The target is the divalent-cation tolerance protein CutA from a Gemmatimonadota bacterium: MPIESRRSTAWWRRRQSPVPERSVRIVFVSGPDAETLQSMGRVLVEEGLAACVNVFPGITSVYRWEGETRVEPECMAMIKTTEGCVQAVRLRVADLHPYDVPEFVAVKVAEGSPAYLRWVRESVTDGSGDGEA

The starting antibody Fv, numbered sequentially along each chain: VH: DVQLQESGPSLVKPSQTLSLTCSVTGDSIENKMGSWIRKFPGNRLEYMGYVTFSDYKRYNPSLKSRISITRDTSKNQYYLDLNSVTTEDTATYYCANSKGRYWGQGTLVTVSA VL: DIVLTQSPATLSVTPGNSVSLSCRASQSVLKLLHWYQQKSHESPRLLIKFTSFLASGIPSRFSGSGSGTDFTLSINSVETEDFGMYFCQQLDYSPYTFGGGTKLEIK

In silico complex, binder last:
């Protein structure tokens, strides 16, 4: 009887990487002022939808709208969460954000400190029962 | 379009539990949050609390020992339970979405012997 | 709890004139304040989001301003359908409290 199949099945699978929905995401959301984004960030963290929200108080948005190039001062929120929470974050941002269609862009985290990425995953609610609020 | 409708008893006796249902049509509540608000005689509005799509709950501290807000996504409903009611709980009860854009029509609940 | 004080309690106005309604918060709520209209036998209707953003379908004669603790709803050239109750609501800290209301009535 091959010992290798028992060892690789039981041993390796107990130490598997997190499921894909727990992969870390960074979400960028622009807004009209820092205080609005800070209040939004507080709600996201309190509700277990984000581990952390960084607010950048000054950005300049440059874009085309109705045939004109526009230059607008804004602020930016950087939201650390998981793939499984991104849709929940988007829906909650829609509730908390003054714009009808706020900028919402999620990016995958290719690499990071293992301890930091683990902290992000542990800080959000995924509905599995190990993230109770 | 999204519609919310409150239902439940219009008369409740003191010391009983007031139980209301908010039925939502036109969209799934799976990815939404819901809140309960009541309006007392004399036009005073009170925010009672909310439940999110991840089952996070936040209640008005003045009600927190008596209130429960829950949901059932398979029925597309929110629920309000308010324990140990008194005549001071007589009000029109509303459910609403978190944006305040969609409100139910309201249901008057009278608490009297 | 954050207390919102609306003034005046009743405001009488002749149609065609402009009015301003005040909402004052007991502590800063940043710009996280909504305004609602409620007519008799109706549910509240959202007018202004986040201090100054006009809600969908609301006429441009409505506008909002302020920040921190002091907020104003302005109605330019009041029309007869504008009479009713007006409430502010803060959205900074739960419980998301409401003001006591201002009744806008015909003079």
């Amino acid at each position: 009887m091959p010992i290798e199949s028992r060892r690789s099945t039981a041993w390796w699978r107990r130490r598997q990487s997190p499921v894909p929905e727990r992969s870390v995401r960074i979400v960028f959301v622009s807004g009209p002022d820092a205080e609005t984004l800070q209040s939004m960030g507080r709600v996201l963290v309190e509700e277990g939808l984000a581990a952390c929200v960084n607010v950048f108080p000054g950005i300049t948005s440059v874009y085309r709208w109705e045939g004109e190039t526009r230059v607008e001062p804004e602020c930016m929120a950087m939201i650390k969460t998981t793939e499984g929470c991104v849709q929940a974050v988007r829906l909650r941002v829609a509730d908390l954000h003054p714009y009808d269609v706020p900028e919402f862009v999620a990016v995958k985290v290719a690499e990071g400190s293992p301890a930091y990425l683990r902290w992000v995953r542990e800080s959000v609610t995924d509905g599995s029962g190990d993230g109770e609020a | 379009d999204v519609q919310l409708q409150e239902s439940g008893p219009s008369l409740v006796k003191p010391s009983q539990t007031l139980s209301l249902t908010c039925s939502v049509t036109g969209d799934s509540i799976e990815n939404k949050m819901g809140s309960w608000i009541r309006k007392f005689p004399g036009n005073r509005l009170e925010y009672m609390g909310y439940v999110t799509f991840s089952d996070y709950k936040r209640y008005n501290p003045s009600l927190k020992s008596r209130i429960s807000i829950t949901r059932d996504t398979s029925k597309n409903q929110y629920y309000l339970d308010l324990n140990s009611v008194t005549t001071e709980d007589t009000a029109t009860y509303y459910c609403a979405n978190s944006k305040g854009r969609y409100w139910g029509q309201g249901t008057l609940v009278t608490v009297s012997a | 709890d954050i207390v919102l004080t609306q003034s005046p309690a009743t405001l009488s106005v002749t149609p065609g004139n402009s009015v301003s309604l005040s909402c004052r918060a007991s502590q800063s709520v940043l710009k996280l304040l909504h305004w609602y209209q409620q007519k008799s036998h109706e549910s509240p209707r959202l007018l202004i989001k986040f201090t100054s953003f006009l809600a969908s379908g609301i006429p441009s004669r409505f506008s909002g301003s302020g920040s921190g603790t002091d907020f104003t709803l302005s109605i330019n050239s009041v029309e007869t359908e504008d009479f009713g109750m007006y409430f502010c609501q803060q959205l900074d800290y739960s419980p998301y409290t409401f003001g006591g209301g201002t009744k806008l009535e015909i003079k």

Every structure and binding effect here is predicted, and nothing is measured.

## Trial 1

Heavy N31 rests against target L91, and heavy S54 grazes target L49. What do the swaps heavy N31G and S54D do to binding?

Predicted binding falls sharply, so the starting design remains the incumbent, our best so far. The variant has no reliable placement on the target. Glycine may loosen its loop, or aspartate may sit badly near target E47.

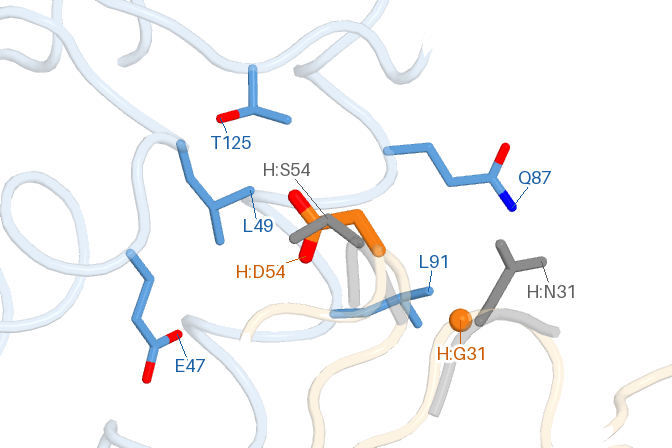
Heavy S54D and N31G are overlaid on the earlier pose, with old side chains gray, new ones orange, and target residues including E47, L49 and L91 blue. Dashes in these pictures mark polar contacts in a single prediction; the text counts only contacts that most of the models share.

## Trial 2

Heavy G34 has no lasting target contact, while light L32 brushes target T36 and S39. Do heavy G34L and light L32R tighten binding?

No, predicted binding is essentially unchanged, and the incumbent stays. The arginine hydrogen-bonds to target S39, but light F53 loses target Y99, perhaps cancelling the gain.

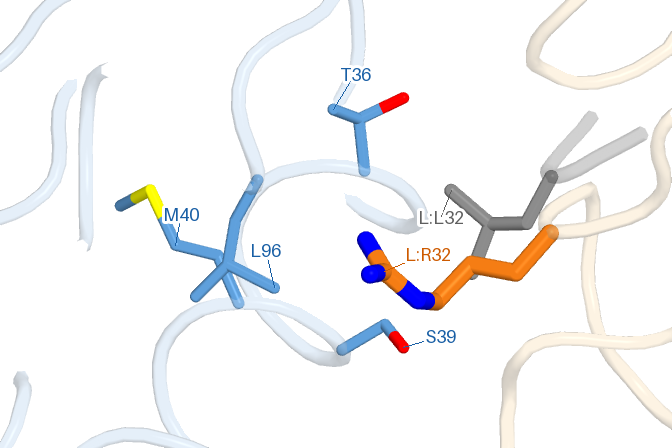
Light L32R is shown with target T36, S39, M40 and L96.

## Trial 3

Heavy Y56 lies against target E47, and light F50 covers target L96, H97 and P98. Which binds more tightly, the incumbent or a variant with heavy Y56I and light F50L?

The incumbent does, by a wide predicted margin. The variant's position is too uncertain to assign contacts. Both swaps remove an aromatic ring, so a flat face may matter at either site.

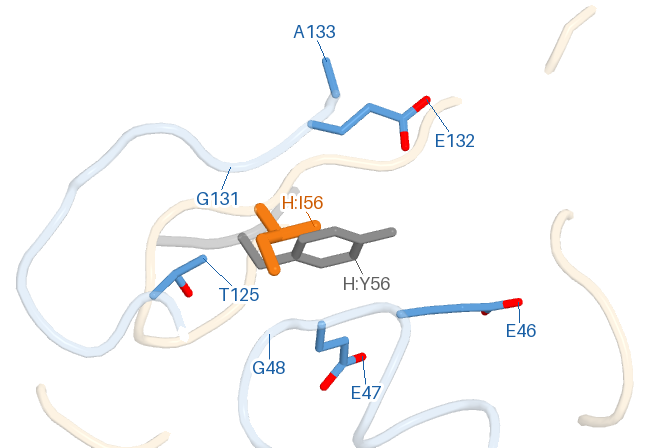
Heavy Y56I is shown near target E46, E47 and G131.

## Trial 4

Heavy T52 skims target E47, as light L32 does target T36 and S39. What follows from heavy T52E with light L32V?

Computed binding is about the same, and neither swap is kept. The pose shifts, adding light-chain contacts but parting heavy M33 from target R92. The glutamate forms a salt bridge with that arginine, a gain possibly offset by repulsion from nearby target D95.

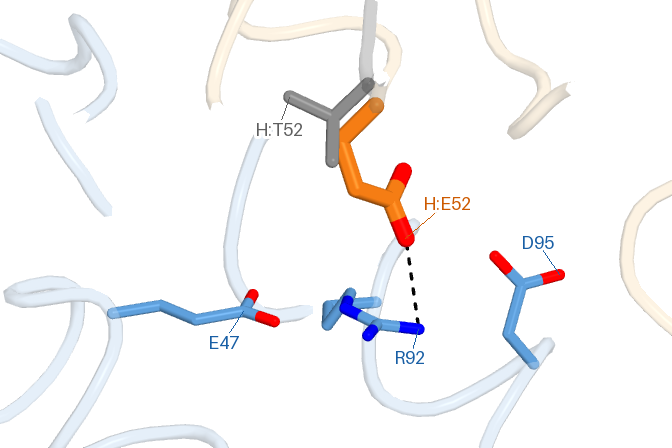
Heavy T52E is shown with target E47, R92 and D95, the old binder overlaid on the new pose.

## Trial 5

Heavy N31 touches target L91, and heavy Y56 touches target E47. Does a variant with heavy N31Q and Y56R bind more tightly than the incumbent?

No, predicted binding is far weaker, and both swaps are dropped. No dependable pose emerges. Arginine might seem suited to an acidic patch, but its charge may not replace the ring, and the glutamine could also be responsible.

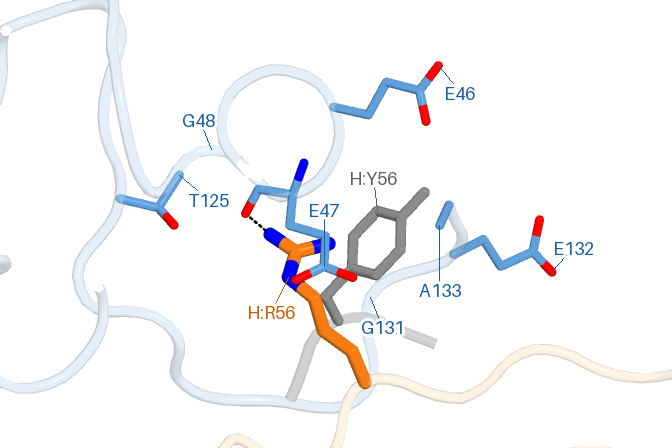
Heavy Y56R is shown near target E46, E47 and E132.

## Trial 6

Heavy N31 still meets target L91, and light L30 leans on target E35. Compare the incumbent with a variant carrying heavy N31D and light L30F: which holds more tightly?

The variant is predicted to, and becomes the incumbent. Both positions keep their partners. Heavy S54 gains target G127, while light D92 loses its hydrogen bond to target S39 and light Y93 leaves target R42. These contacts do not clearly explain the improvement.

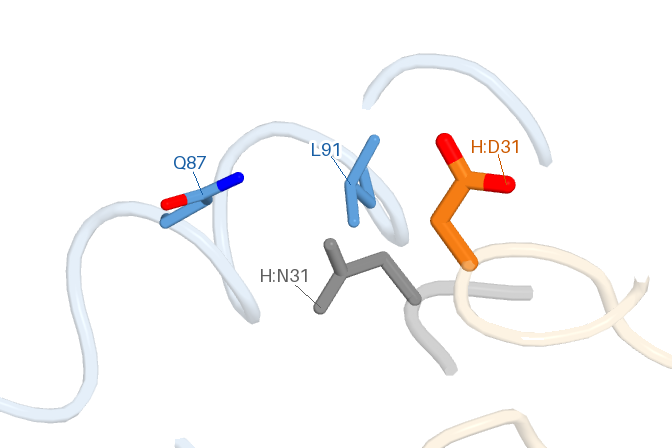
Heavy N31D is shown with target Q87 and L91.

## Trial 7

Heavy T52 lightly touches target E47, R92 and G127, and heavy S98 hydrogen-bonds to target D95. How do heavy T52Q and S98N affect binding?

They greatly reduce it in the prediction, and the incumbent stands. The variant finds no convincing pose. Both side chains remain polar but grow, so crowding is a plausible cause.

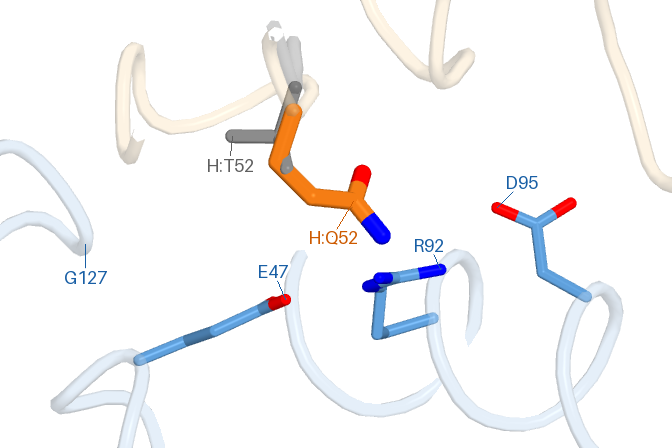
Heavy T52Q is overlaid on the earlier pose beside target E47, R92, D95 and G127.

## Trial 8

Heavy D55 grazes target S128 and G129, while heavy S98 has its hydrogen bond to target D95. Do heavy D55S and S98L strengthen binding?

No, modelled binding is much weaker, and neither is kept. Again the placement is uncertain. Two pairs that enlarge heavy S98 now fare badly, suggesting limited room there, though neither isolates that swap.

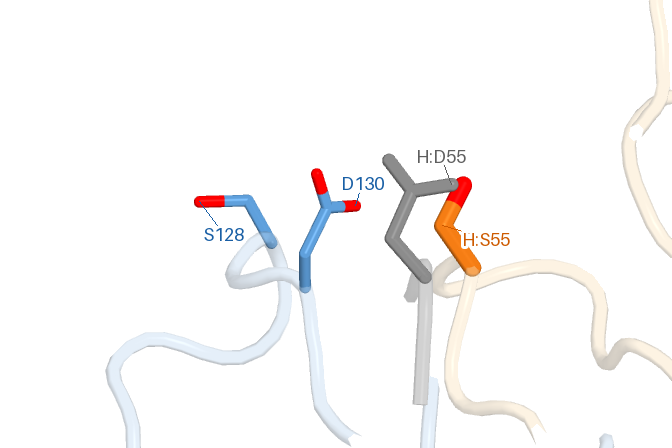
Heavy D55S is shown with target S128 and D130.

## Trial 9

Heavy M33 presses against target R92, and heavy R58 forms a salt bridge with target E46. Which binds better, the incumbent or a variant with heavy M33S and R58K?

The prediction favors the variant, which takes over. The serine hydrogen-bonds to target D95, while the lysine preserves the salt bridge and reaches target G131. A small donor may suit the aspartate, but either swap could supply the gain.

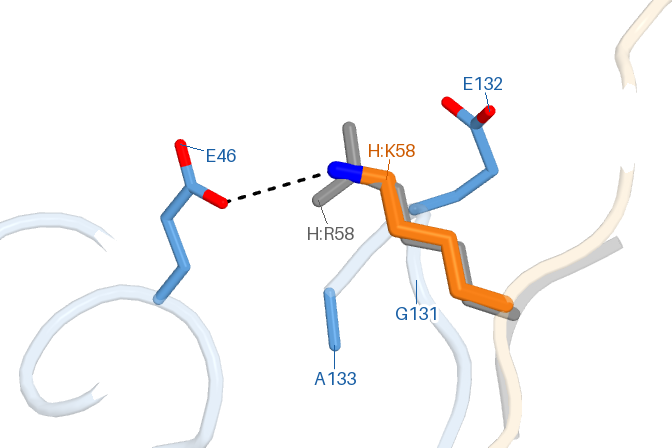
Heavy R58K is shown with target E46, G131, E132 and A133.

## Trial 10

Heavy Y56 now contacts target E46, E47 and S128 through G131, and light F50 meets target H97 and P98. What is the consequence of heavy Y56Q with light F50W?

Predicted binding drops steeply, leaving the incumbent in place. There is no trustworthy pose to inspect. Glutamine may lack the surface that tyrosine offers, or tryptophan may be too bulky.

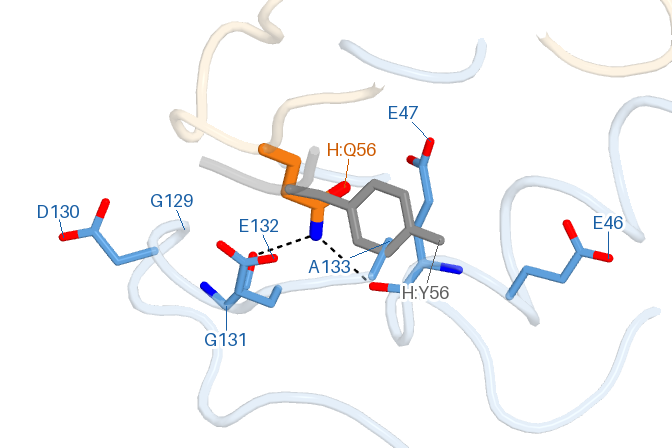
Heavy Y56Q is shown with target E46, E47 and G129 through A133.

## Trial 11

Heavy S54 touches target G127 and hydrogen-bonds to its backbone, whereas light Y93 has no stable partner. Do heavy S54T and light Y93L give tighter binding?

Yes, computed binding is tighter, and both swaps join the incumbent. Threonine retains the serine's contacts, and leucine settles against target R42. It may fit the arginine's hydrocarbon stem better, though the threonine could contribute too.

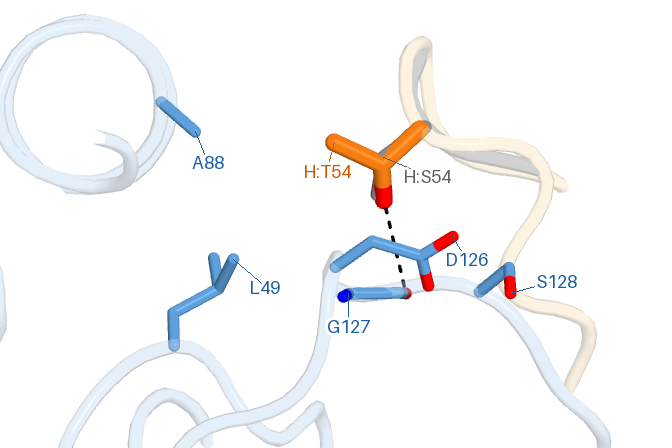
Heavy S54T is shown with target L49, A88 and D126 through S128.

## Trial 12

Heavy Y56 spans target E46, E47 and S128 through G131, hydrogen-bonding to the last one's backbone. Light L32 rests on target T36 and S39. Which binds more tightly, the incumbent or a variant with heavy Y56F and light L32V?

Neither; they are predicted to be about equal, so the incumbent stays. Phenylalanine keeps only target E46 and E47, valine just reaches target S39, and heavy S33 loses its bond to target D95. The tyrosine hydroxyl therefore seems dispensable.

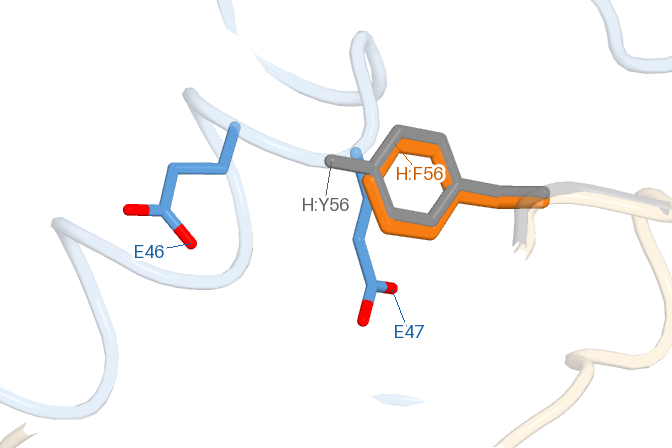
Heavy Y56F is shown with target E46 and E47, the old binder overlaid on the new pose.

## Trial 13

Heavy F53 nestles against target A88, L91 and R92, and light L93 touches target R42. What do heavy F53R and light L93G do?

They reduce predicted binding and are discarded. The arginine keeps target A88 and L91 but loses R92, and glycine makes no lasting contact. Heavy T54 and K57 also lose hydrogen bonds to the target's tail. Repulsion between arginines, lost leucine packing or both may be responsible.

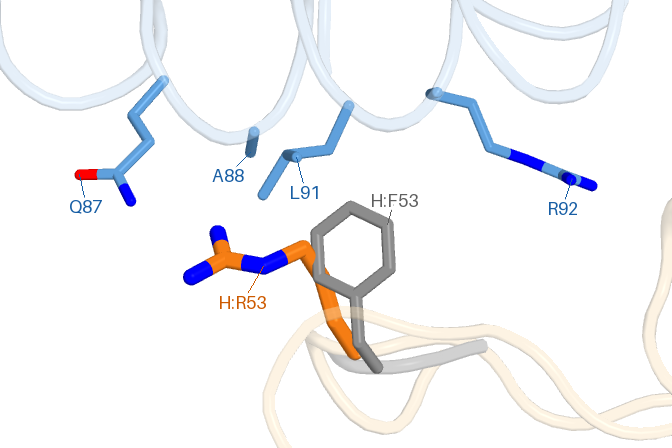
Heavy F53R is shown with target Q87, A88, L91 and R92.

## Trial 14

Heavy G34 has no persistent target contact, and heavy Y56 lies between target E46, E47 and the tail. Do heavy G34F and Y56F improve on the incumbent?

Yes, predicted binding is tighter, and both are carried forward. Heavy F34 still lacks a target partner, and heavy F56 keeps only the two glutamates. Heavy S33, T54 and K57 lose hydrogen bonds to the target, so contacts do not explain the gain. Heavy F34 might help from within the antibody, but it is not tested alone.

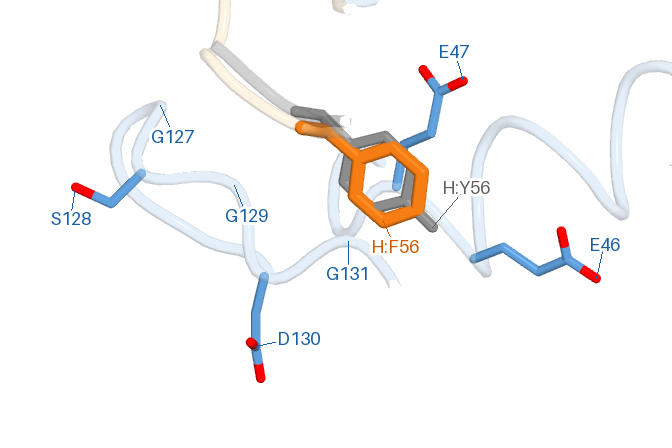
Heavy Y56F is shown with target E46, E47 and G127 through G131.

## Trial 15

Light K31 brushes target D33, and light D92 holds target R42 through a salt bridge and a backbone hydrogen bond. Which binds better, the incumbent or a variant with light K31R and D92H?

They look equivalent in the prediction, and the incumbent remains. Arginine likewise only brushes target D33. Histidine keeps the backbone bond without the salt bridge, suggesting that this charge pair is not essential.

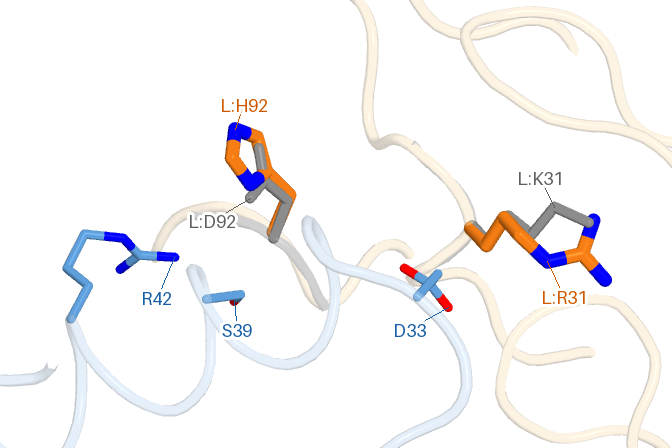
Light D92H and K31R are shown with target D33, S39 and R42, the old binder overlaid on the new pose.

## Trial 16

Heavy S98 now only skims target R92 and D95, while light L32 contacts target T36 and S39. How does binding respond to heavy S98A with light L32V?

Predicted binding hardly moves, and neither is adopted. Alanine fits against target D95, and valine only grazes target S39. Light F50 regains target L96, and light D92 its bond to target S39. At heavy 98, smallness may matter more than a hydroxyl.

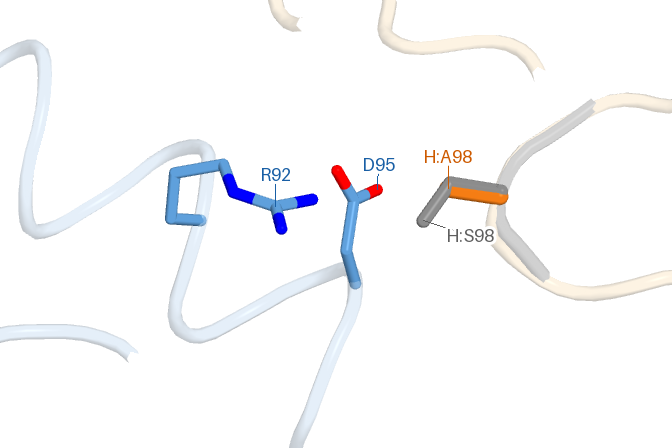
Heavy S98A is shown with target R92 and D95, the old binder overlaid on the new pose.

## Trial 17

Heavy S33 makes only glancing contact with target R92 and D95, and light D92 pairs with target R42. Do heavy S33A and light D92E tighten binding?

No, computed binding is essentially unchanged, and the incumbent holds. Alanine's contacts are equally faint, and glutamate preserves both the salt bridge and the backbone bond, which probably explains the tie.

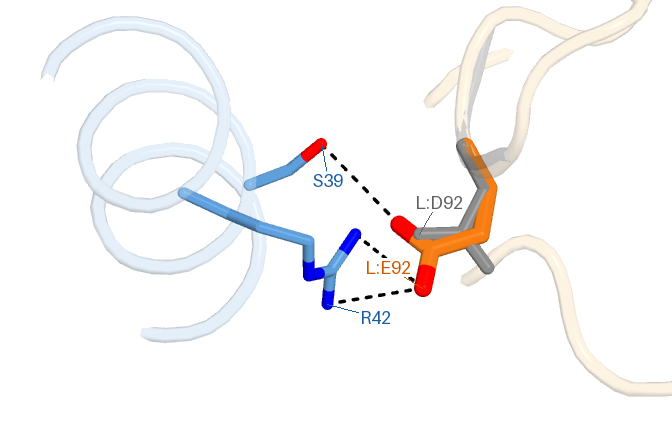
Light D92E is shown with target S39 and R42.

## What the predictions favor

The best design comes from trial 14 and is predicted to bind far better than the start. It carries heavy N31D, M33S, G34F, S54T, Y56F and R58K, with light L30F and Y93L.

Its sequence is: VH: DVQLQESGPSLVKPSQTLSLTCSVTGDSIEDKSFSWIRKFPGNRLEYMGYVTFTDFKKYNPSLKSRISITRDTSKNQYYLDLNSVTTEDTATYYCANSKGRYWGQGTLVTVSA VL: DIVLTQSPATLSVTPGNSVSLSCRASQSVFKLLHWYQQKSHESPRLLIKFTSFLASGIPSRFSGSGSGTDFTLSINSVETEDFGMYFCQQLDLSPYTFGGGTKLEIK

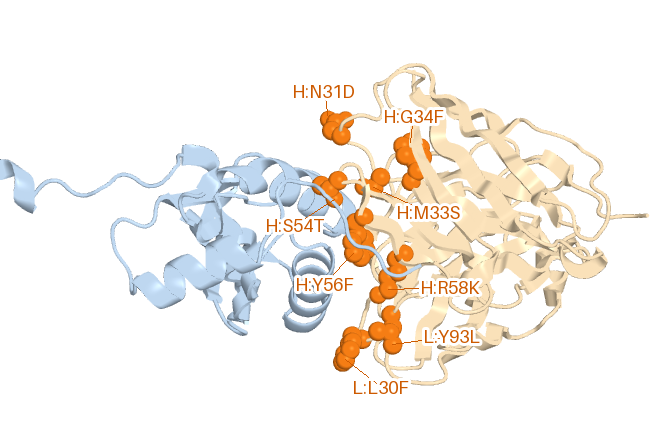
The final complex shows the target in pale blue and the binder in pale orange, with side chains that differ from the start as orange spheres.

So what does CutA want from a binder? The predictions favor aromatic faces: heavy F53 on target A88, L91 and R92, phenylalanine or tyrosine at heavy 56 on target E46 and E47, light F50 and F53 around target P98, and light F30 on target E35.

Polar partners complete the modelled interface. Heavy K58 and light K49 offer positive charge to target E46 and D100, heavy Y50 hydrogen-bonds to target E47, and the small heavy T54 meets the target's tail. Light 92 holds target R42 through a backbone bond, and tolerates aspartate, glutamate or histidine.

The predictions argue against removing the ring at heavy 56, enlarging heavy 98, replacing light F50 or putting arginine at heavy 53. Because every swap comes with a partner, each of these preferences remains an inference.